# Side-chain swaps in a nanobody against a bacterial DUF779 domain-containing protein

The site on this bacterial DUF779 domain-containing protein posed a problem of mixed chemistry. Acidic side chains, nonpolar patches and exposed loop backbone lay close together, so a binder had to cover greasy surface without stripping polar groups of their partners. All structures and outcomes here were predicted by a model, and none was tested experimentally.

Target sequence: MTTVHITARAADAVTRVRAARAGALTFTIDGGCCEGTAPHLFEDAVLAGGAERIGDVAGVPVYLQPAMAAPYRAATVTIDVVDDPTSDAMSLETEYGLRFVLREGRVESS

Starting nanobody: DVQLQASGGGSVQAGGSLRLSCVASQNILSILKMGWYRQVPGSQRERVALIQRDRIKYAGSVEGRFTISRDNAKNSIYLQMNNLKPEDSAVYYCRALKNNSYWGQGTQVTVSS

Co-folded model of the target and the binder:
Amino acid sequence: MTTVHITARAADAVTRVRAARAGALTFTIDGGCCEGTAPHLFEDAVLAGGAERIGDVAGVPVYLQPAMAAPYRAATVTIDVVDDPTSDAMSLETEYGLRFVLREGRVESS
Amino acid sequence: DVQLQASGGGSVQAGGSLRLSCVASQNILSILKMGWYRQVPGSQRERVALIQRDRIKYAGSVEGRFTISRDNAKNSIYLQMNNLKPEDSAVYYCRALKNNSYWGQGTQVTVSS
């Protein structure tokens, strides 16, 4: 239904997070407070009821929260990462001054 | 799951102080990031203060007046709010990052002129 990809630099960020953690990593795509829809990376995630697994990227399962199902029906999205040393996101990569972002379509970036 | 309980709201006159508390149901040493947000009716919640390890960030409108702190022994974070202004009136929420993002119940802060 929804197709998900990841850029090389976002996959590198996942590797960096994984190196520091023993638990299973999960991406969830949901509306964030204040920054809009974004992927969030959790360790040993507790998922909301009705979350849909839409794929795996960089060895990490990706779930779409129920509120995002209609806006992203039949969409293609890409998980990317940007530098953001002061990110408000509630996501593991922020420990490294990074912020995962969601791009529309398939994105090939360095 | 993490349950968060915020308290300490109330009514004060402008220039006054309040201290908010947020107690976590789990050991806060395992919680990576916590913070305070506020919301006035009809608006989105806005971040007031965040704490992640030793890093602290404030909204510009509260910097110098508000202080976030943690007490690991009490599984709590606090927000000391000094020199309160009417525009600080809002429902205040605490939030935590662990295996998901969790919100506490709100506590009302009302500042009169």

Residues are numbered sequentially along each chain, not by an antibody scheme. At the start, the nanobody's CDR1 reached target Arg21 and Ser87 to Thr94, CDR2 faced target Asp88 and Glu95, and CDR3 lay against target Phe42, Val46 and Met90. Framework residues touched target Cys33 and Asp88. Each variant was made from, and compared with, the best design so far, called the template.

## Leucine 50 to proline and leucine 97 to phenylalanine

Swapping leucine 50 to proline in CDR2 and leucine 97 to phenylalanine in CDR3 made predicted affinity fall sharply. Pro50 still lay against target Asp88, and Phe97 added target Leu92 to the leucine's contacts with Phe42, Met90 and Ser91. However, binder Arg53 and Lys57 lost their salt bridges. Proline may have distorted its strand, or the ring may have been too bulky. Neither swap was kept.

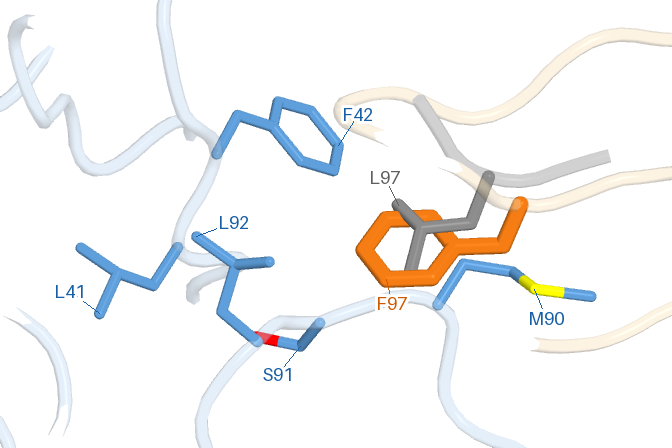
Leucine 97 to phenylalanine near target Phe42, Met90, Ser91 and Leu92, with the old side chain gray, the new one orange and target residues blue. Throughout, dashed lines are the polar contacts of just the one model drawn; the description keeps to bonds found in a majority of the models.

## Arginine 55 to histidine and asparagine 99 to isoleucine

With arginine 55 to histidine in CDR2 and asparagine 99 to isoleucine in CDR3, computed binding went far down. Arg55 had hydrogen-bonded to the backbone of target Glu95, while Asn99 had touched target Ala45 and paired backbones with Val46. Neither replacement held a steady contact, and the pose shifted. Blame could not be divided between the swaps, and the template stayed.

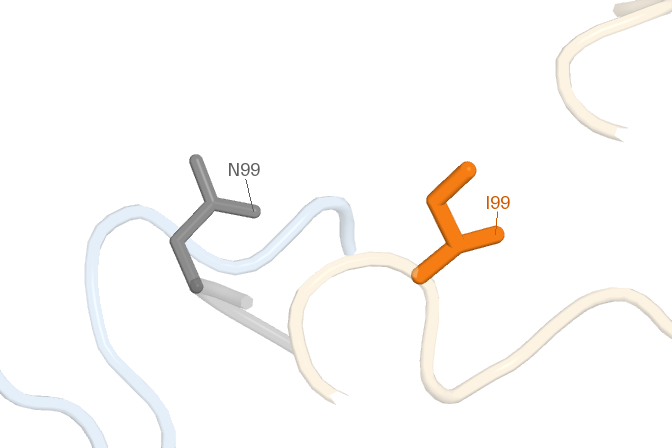
Asparagine 99 to isoleucine, with the old binder laid onto the new pose and no target residue near enough to draw.

## Leucine 97 to tyrosine

Leucine 97 to tyrosine greatly reduced predicted binding and was discarded. Tyr97 kept the leucine's contacts and added hydrogen bonds to the backbone of target Leu41 and Leu92. Meanwhile binder Lys57 lost its salt bridge to target Asp88, and binder Ser101 left target Met90. Accommodating the ring probably cost more than its new bonds returned.

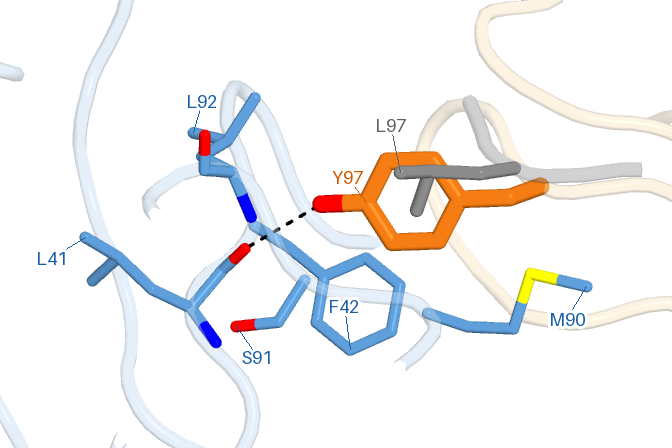
Leucine 97 to tyrosine among target Leu41, Phe42, Met90, Ser91 and Leu92.

## Asparagine 99 to leucine

The variant with asparagine 99 to leucine was much less likely to bind, by the model, and was dropped. No reliable pose emerged, so its contacts could not be read. Leucine is close to asparagine in size, which suggested that the amide's polarity or backbone preferences helped hold CDR3 against the target loop around Val46.

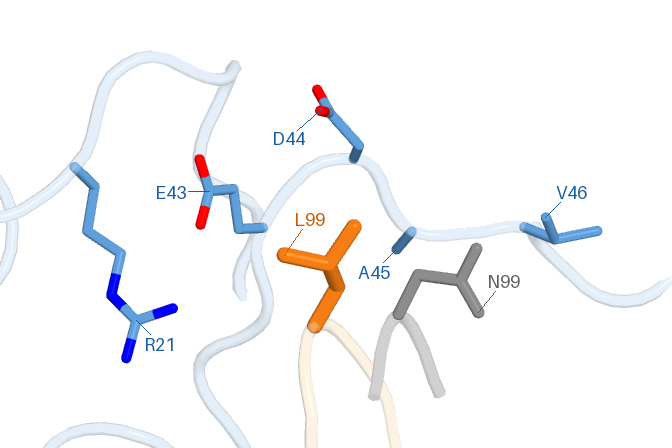
Asparagine 99 to leucine near target Arg21, Glu43, Asp44, Ala45 and Val46.

## Asparagine 99 to isoleucine and asparagine 100 to tyrosine

Predicted affinity fell steeply with asparagine 99 to isoleucine and asparagine 100 to tyrosine, leaving the template in place. Both CDR3 asparagines had hydrogen-bonded to the backbone of target Val46, and the model could not place the variant with confidence. A nonpolar residue at 99 may have been enough to explain this.

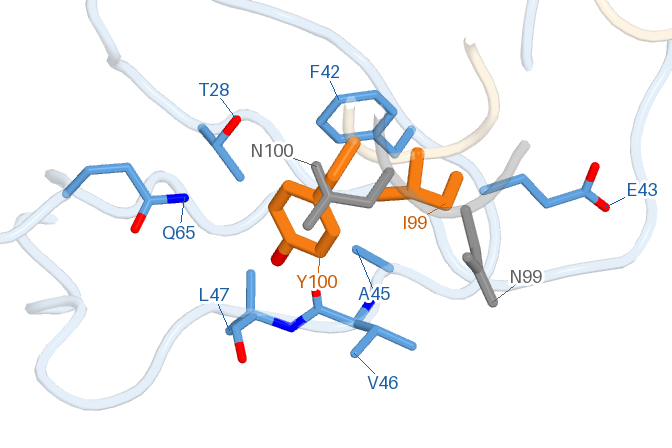
Asparagine 99 to isoleucine and asparagine 100 to tyrosine, laid onto the earlier pose near target Phe42, Glu43, Ala45 and Val46.

## Alanine 96 to arginine and asparagine 99 to isoleucine

Combining alanine 96 to arginine with asparagine 99 to isoleucine also sent computed binding far down, and the pair was rejected. Ala96, in CDR3, had only grazed target Met90. The pose was again uncertain, and because Asn99 was replaced too, the arginine's own effect remained unknown.

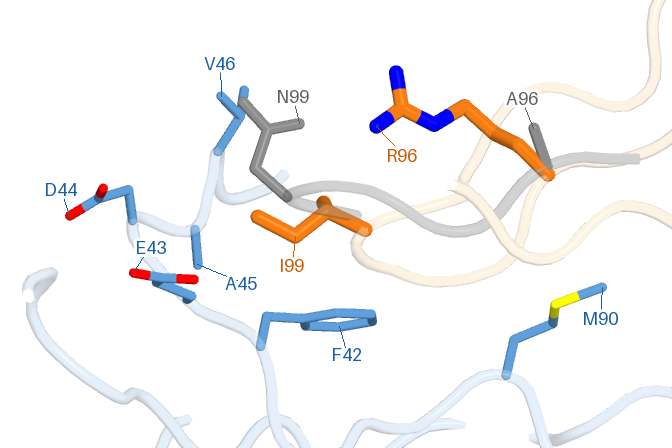
Alanine 96 to arginine and asparagine 99 to isoleucine, laid onto the earlier pose near target Phe42, Val46 and Met90.

## Leucine 32 to aspartate

Leucine 32 to aspartate, in CDR1, raised predicted affinity and became the template. The leucine had merely rested against target Arg21, whereas Asp32 formed a salt bridge with it and touched target Leu92. Binder Tyr37 gained a hydrogen bond to the backbone of target Asp88, although binder Lys57 lost its salt bridge there. A small polar residue probably suited these charged surroundings better.

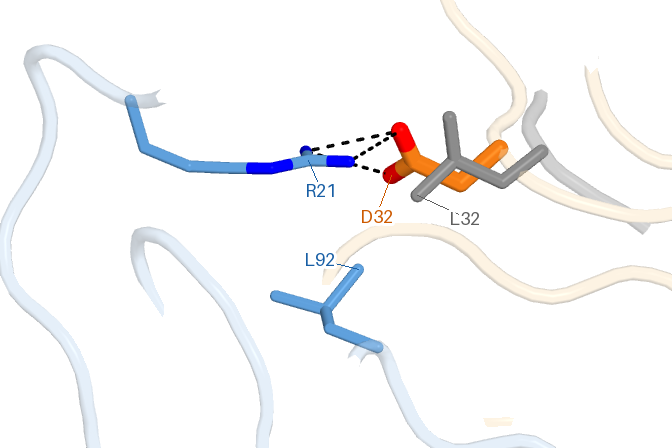
Leucine 32 to aspartate beside target Arg21 and Leu92.

## Serine 101 to proline

Predicted binding improved with serine 101 to proline, in CDR3, which was carried forward. The serine had touched only target Met90, while the proline ring covered target Phe42 as well. Nonpolar packing and a stiffer loop were plausible reasons. The gain came even though binder Asp32 lost its bridge to target Arg21 and now sat near the like charge of target Glu95.

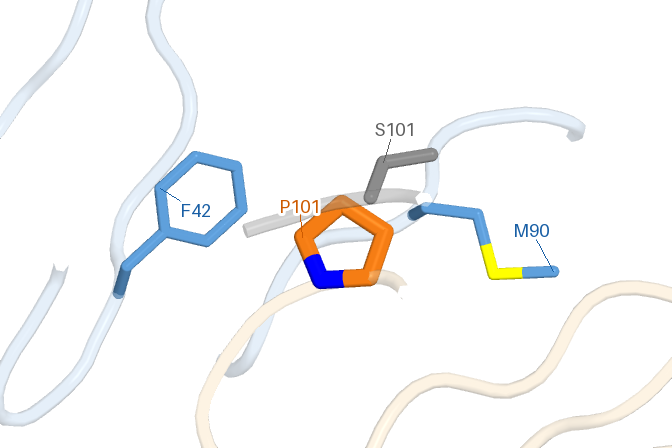
Serine 101 to proline beside target Phe42 and Met90.

## Asparagine 100 to tyrosine

Asparagine 100 to tyrosine left predicted binding essentially unchanged and was not adopted. In this template, Asn100 touched only target Phe42. Tyr100 added contact with target Ala45 and a hydrogen bond to the Val46 backbone. The position evidently had room for a ring, but the extra contacts brought no clear benefit.

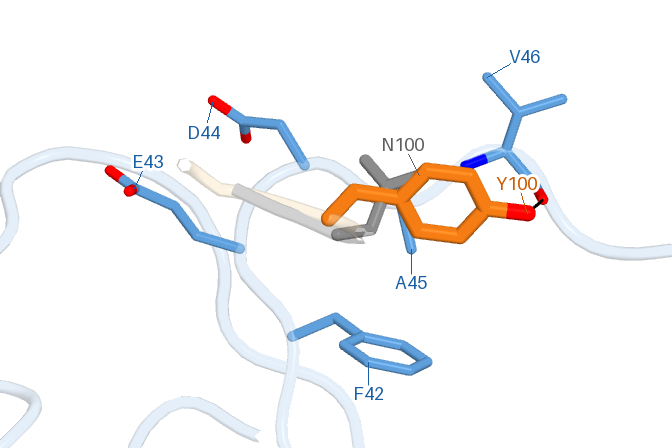
Asparagine 100 to tyrosine along target Phe42 to Val46.

## Lysine 57 to glutamine

Computed binding went down with lysine 57 to glutamine, in CDR2, so the lysine stayed. In the template it had regained its salt bridge to target Asp88 and hydrogen-bonded to the Thr86 backbone. Gln57 bonded to the backbone of both target Thr86 and Ser87, but a neutral amide apparently could not replace the charge pairing.

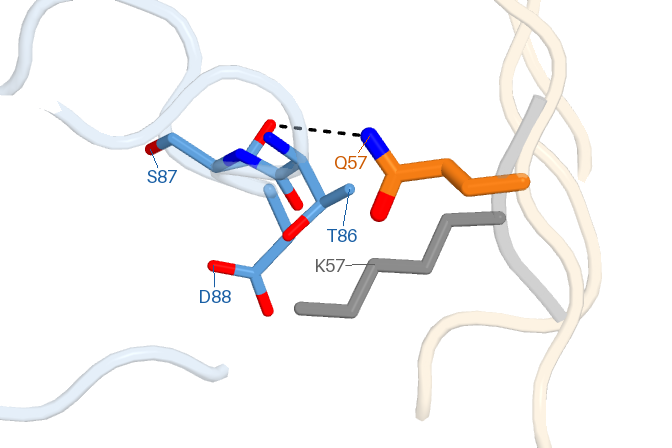
Lysine 57 to glutamine near target Thr86, Ser87 and Asp88.

## Arginine 53 to leucine

Arginine 53 to leucine, in CDR2, held predicted affinity about level, and the template was retained. Arg53 had formed a salt bridge with target Glu95, which the leucine hardly reached. That bridge seemed to contribute little, perhaps because water competed for both charges.

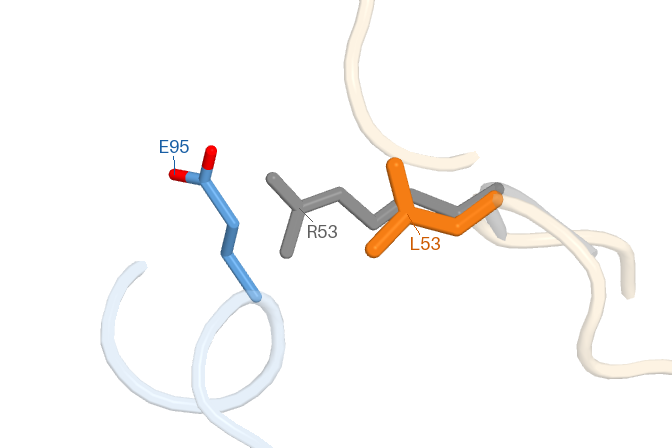
Arginine 53 to leucine near target Glu95.

## Leucine 50 to threonine

With leucine 50 to threonine, the nanobody was less likely to bind, by the model, and the swap was set aside. Both residues lay against target Asp88, but binder Arg55 lost its packing against target Pro85, and binder Lys57 its bond to the target Thr86 backbone. Other contacts appeared, so the cause was unclear; leucine's bulk may have supported its CDR2 neighbors.

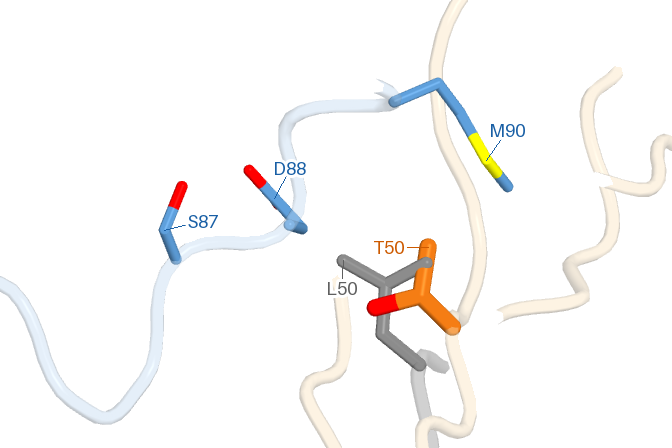
Leucine 50 to threonine near target Ser87, Asp88 and Met90.

## Aspartate 32 to threonine and asparagine 100 to glutamate

Predicted affinity rose with aspartate 32 to threonine and asparagine 100 to glutamate, giving a new template. Thr32 still touched target Glu95, without the like-charge repulsion. Glu100 kept target Phe42, reached Ala45 and hydrogen-bonded to the Val46 backbone, while binder Lys33 recovered a hydrogen bond to target Thr94. Tyr100 had made similar contacts to no effect, hinting that charge relief at 32 mattered, but neither swap was tested alone.

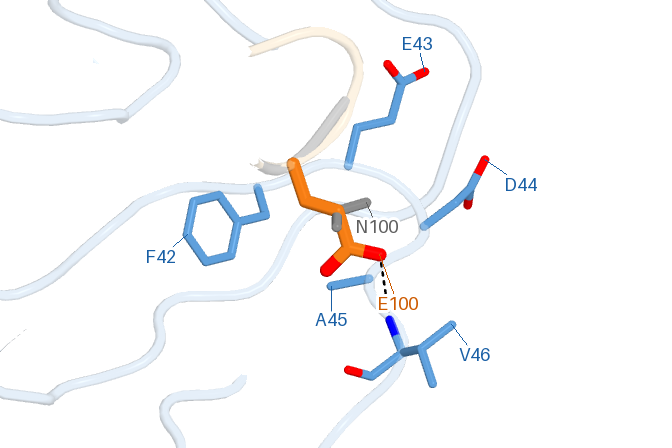
Asparagine 100 to glutamate along target Phe42 to Val46.

## Arginine 95 to aspartate and glutamate 100 to methionine

Arginine 95 to aspartate with glutamate 100 to methionine, both in CDR3, reduced predicted binding severely and was not kept. Asp95 largely gave up the arginine's contact with target Met90, and Met100 retained only target Phe42. Binder Arg47 also lost its salt bridge to target Asp88. Reversing a charge beside an acidic site was a plausible cause, though the methionine could have contributed.

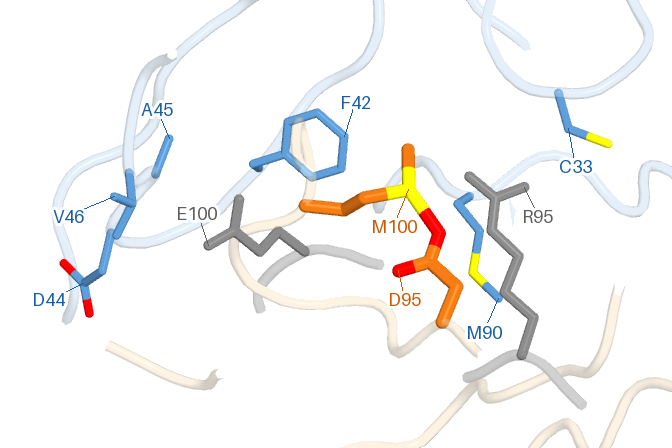
Arginine 95 to aspartate and glutamate 100 to methionine near target Cys33, Phe42, Val46 and Met90.

## Leucine 97 to isoleucine and glutamate 100 to glycine

Predicted affinity fell with leucine 97 to isoleucine and glutamate 100 to glycine, and the template stood. Ile97 still touched target Met90, Ser91 and Leu92. Gly100 paired backbones with target Val46 but lost Phe42 and Ala45. The pose shifted, and binder Lys33 lost its bond to the target Ser87 backbone. Altered branching or added flexibility may have reshaped CDR3.

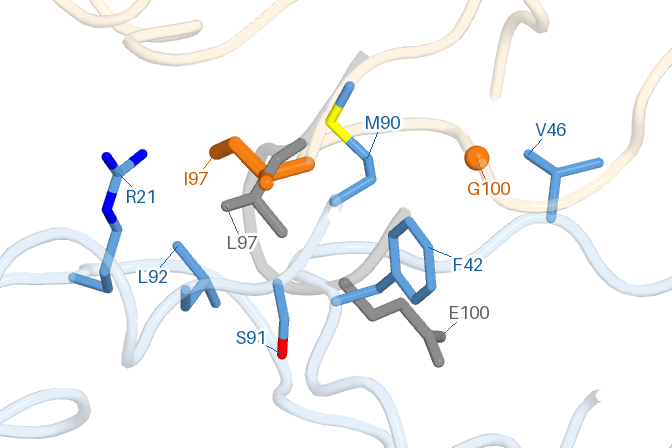
Leucine 97 to isoleucine and glutamate 100 to glycine near target Phe42, Val46, Met90 and Leu92, with the old binder laid onto the new pose.

## Arginine 55 to lysine

Computed binding barely moved with arginine 55 to lysine, which was not taken up. Arg55 had hydrogen-bonded to the backbone of target Pro85, Thr94 and Glu95, whereas Lys55 only brushed Pro85. The contacts did not explain why losing so much cost so little.

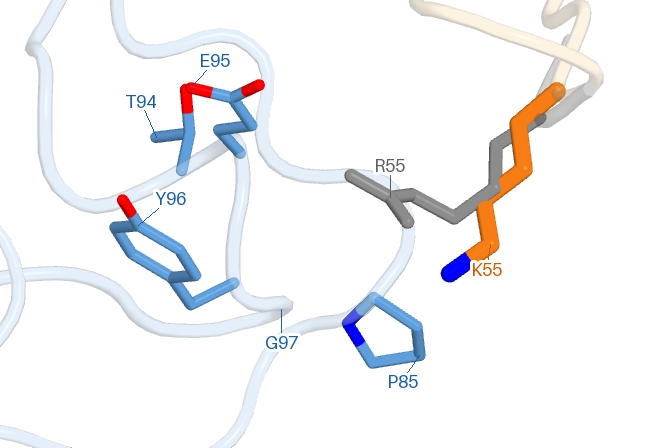
Arginine 55 to lysine near target Pro85, Thr94 and Glu95.

## Arginine 53 to lysine

Arginine 53 to lysine gave about the same predicted affinity, so the arginine remained. Lys53 traded the salt bridge with target Glu95 for a hydrogen bond to its backbone. As with leucine, the result suggested that the bridge was dispensable.

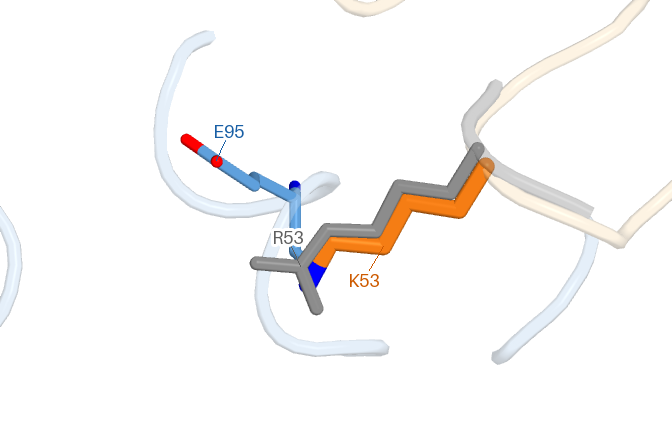
Arginine 53 to lysine beside target Glu95.

## The final design

The best design differed from the start by leucine 32 to threonine, asparagine 100 to glutamate and serine 101 to proline. Its predicted binding was greatly improved, and its interface was modelled with confidence.

Final nanobody: DVQLQASGGGSVQAGGSLRLSCVASQNILSITKMGWYRQVPGSQRERVALIQRDRIKYAGSVEGRFTISRDNAKNSIYLQMNNLKPEDSAVYYCRALKNEPYWGQGTQVTVSS

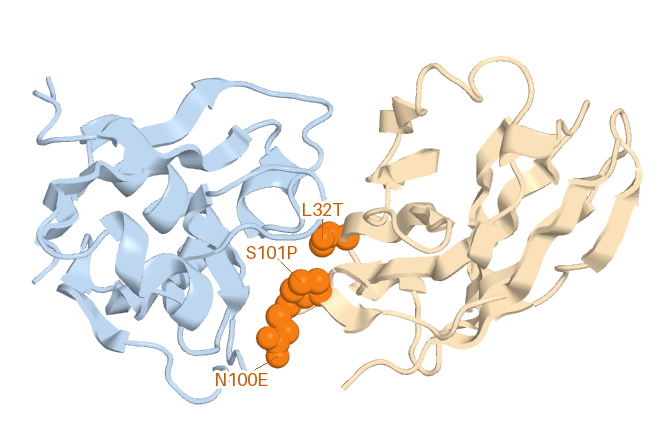
The final complex, with the target pale blue, the binder pale orange and the side chains that differ from the start as orange spheres.

## What the predictions favored

The predictions favored compact nonpolar side chains over target Phe42, Met90 and Leu92, supplied by binder Leu97 and Pro101. They favored positive charge at target Asp88, which paired with binder Lys57 and Arg47, with Leu50 packed alongside. Binder Asn99 held the backbone of target Glu43 in the final model and was best left alone. Binder Lys33, never swapped, bonded to target Ser87, Ala89 and Thr94.

At binder position 32, a small polar residue was preferred, probably a neutral one given nearby target Glu95. Position 100 accepted asparagine, tyrosine or glutamate, position 53 tolerated leucine or lysine, and position 55 tolerated lysine.

The swaps to avoid were an aromatic ring at binder position 97, a branched nonpolar residue at 99, loss of the charge at 57 and replacement of Leu50. Aspartate at 95 and methionine or glycine at 100 were suspect, but appeared only in paired swaps. Extra contacts at a swapped residue did not by themselves improve predicted binding, particularly when others were lost elsewhere.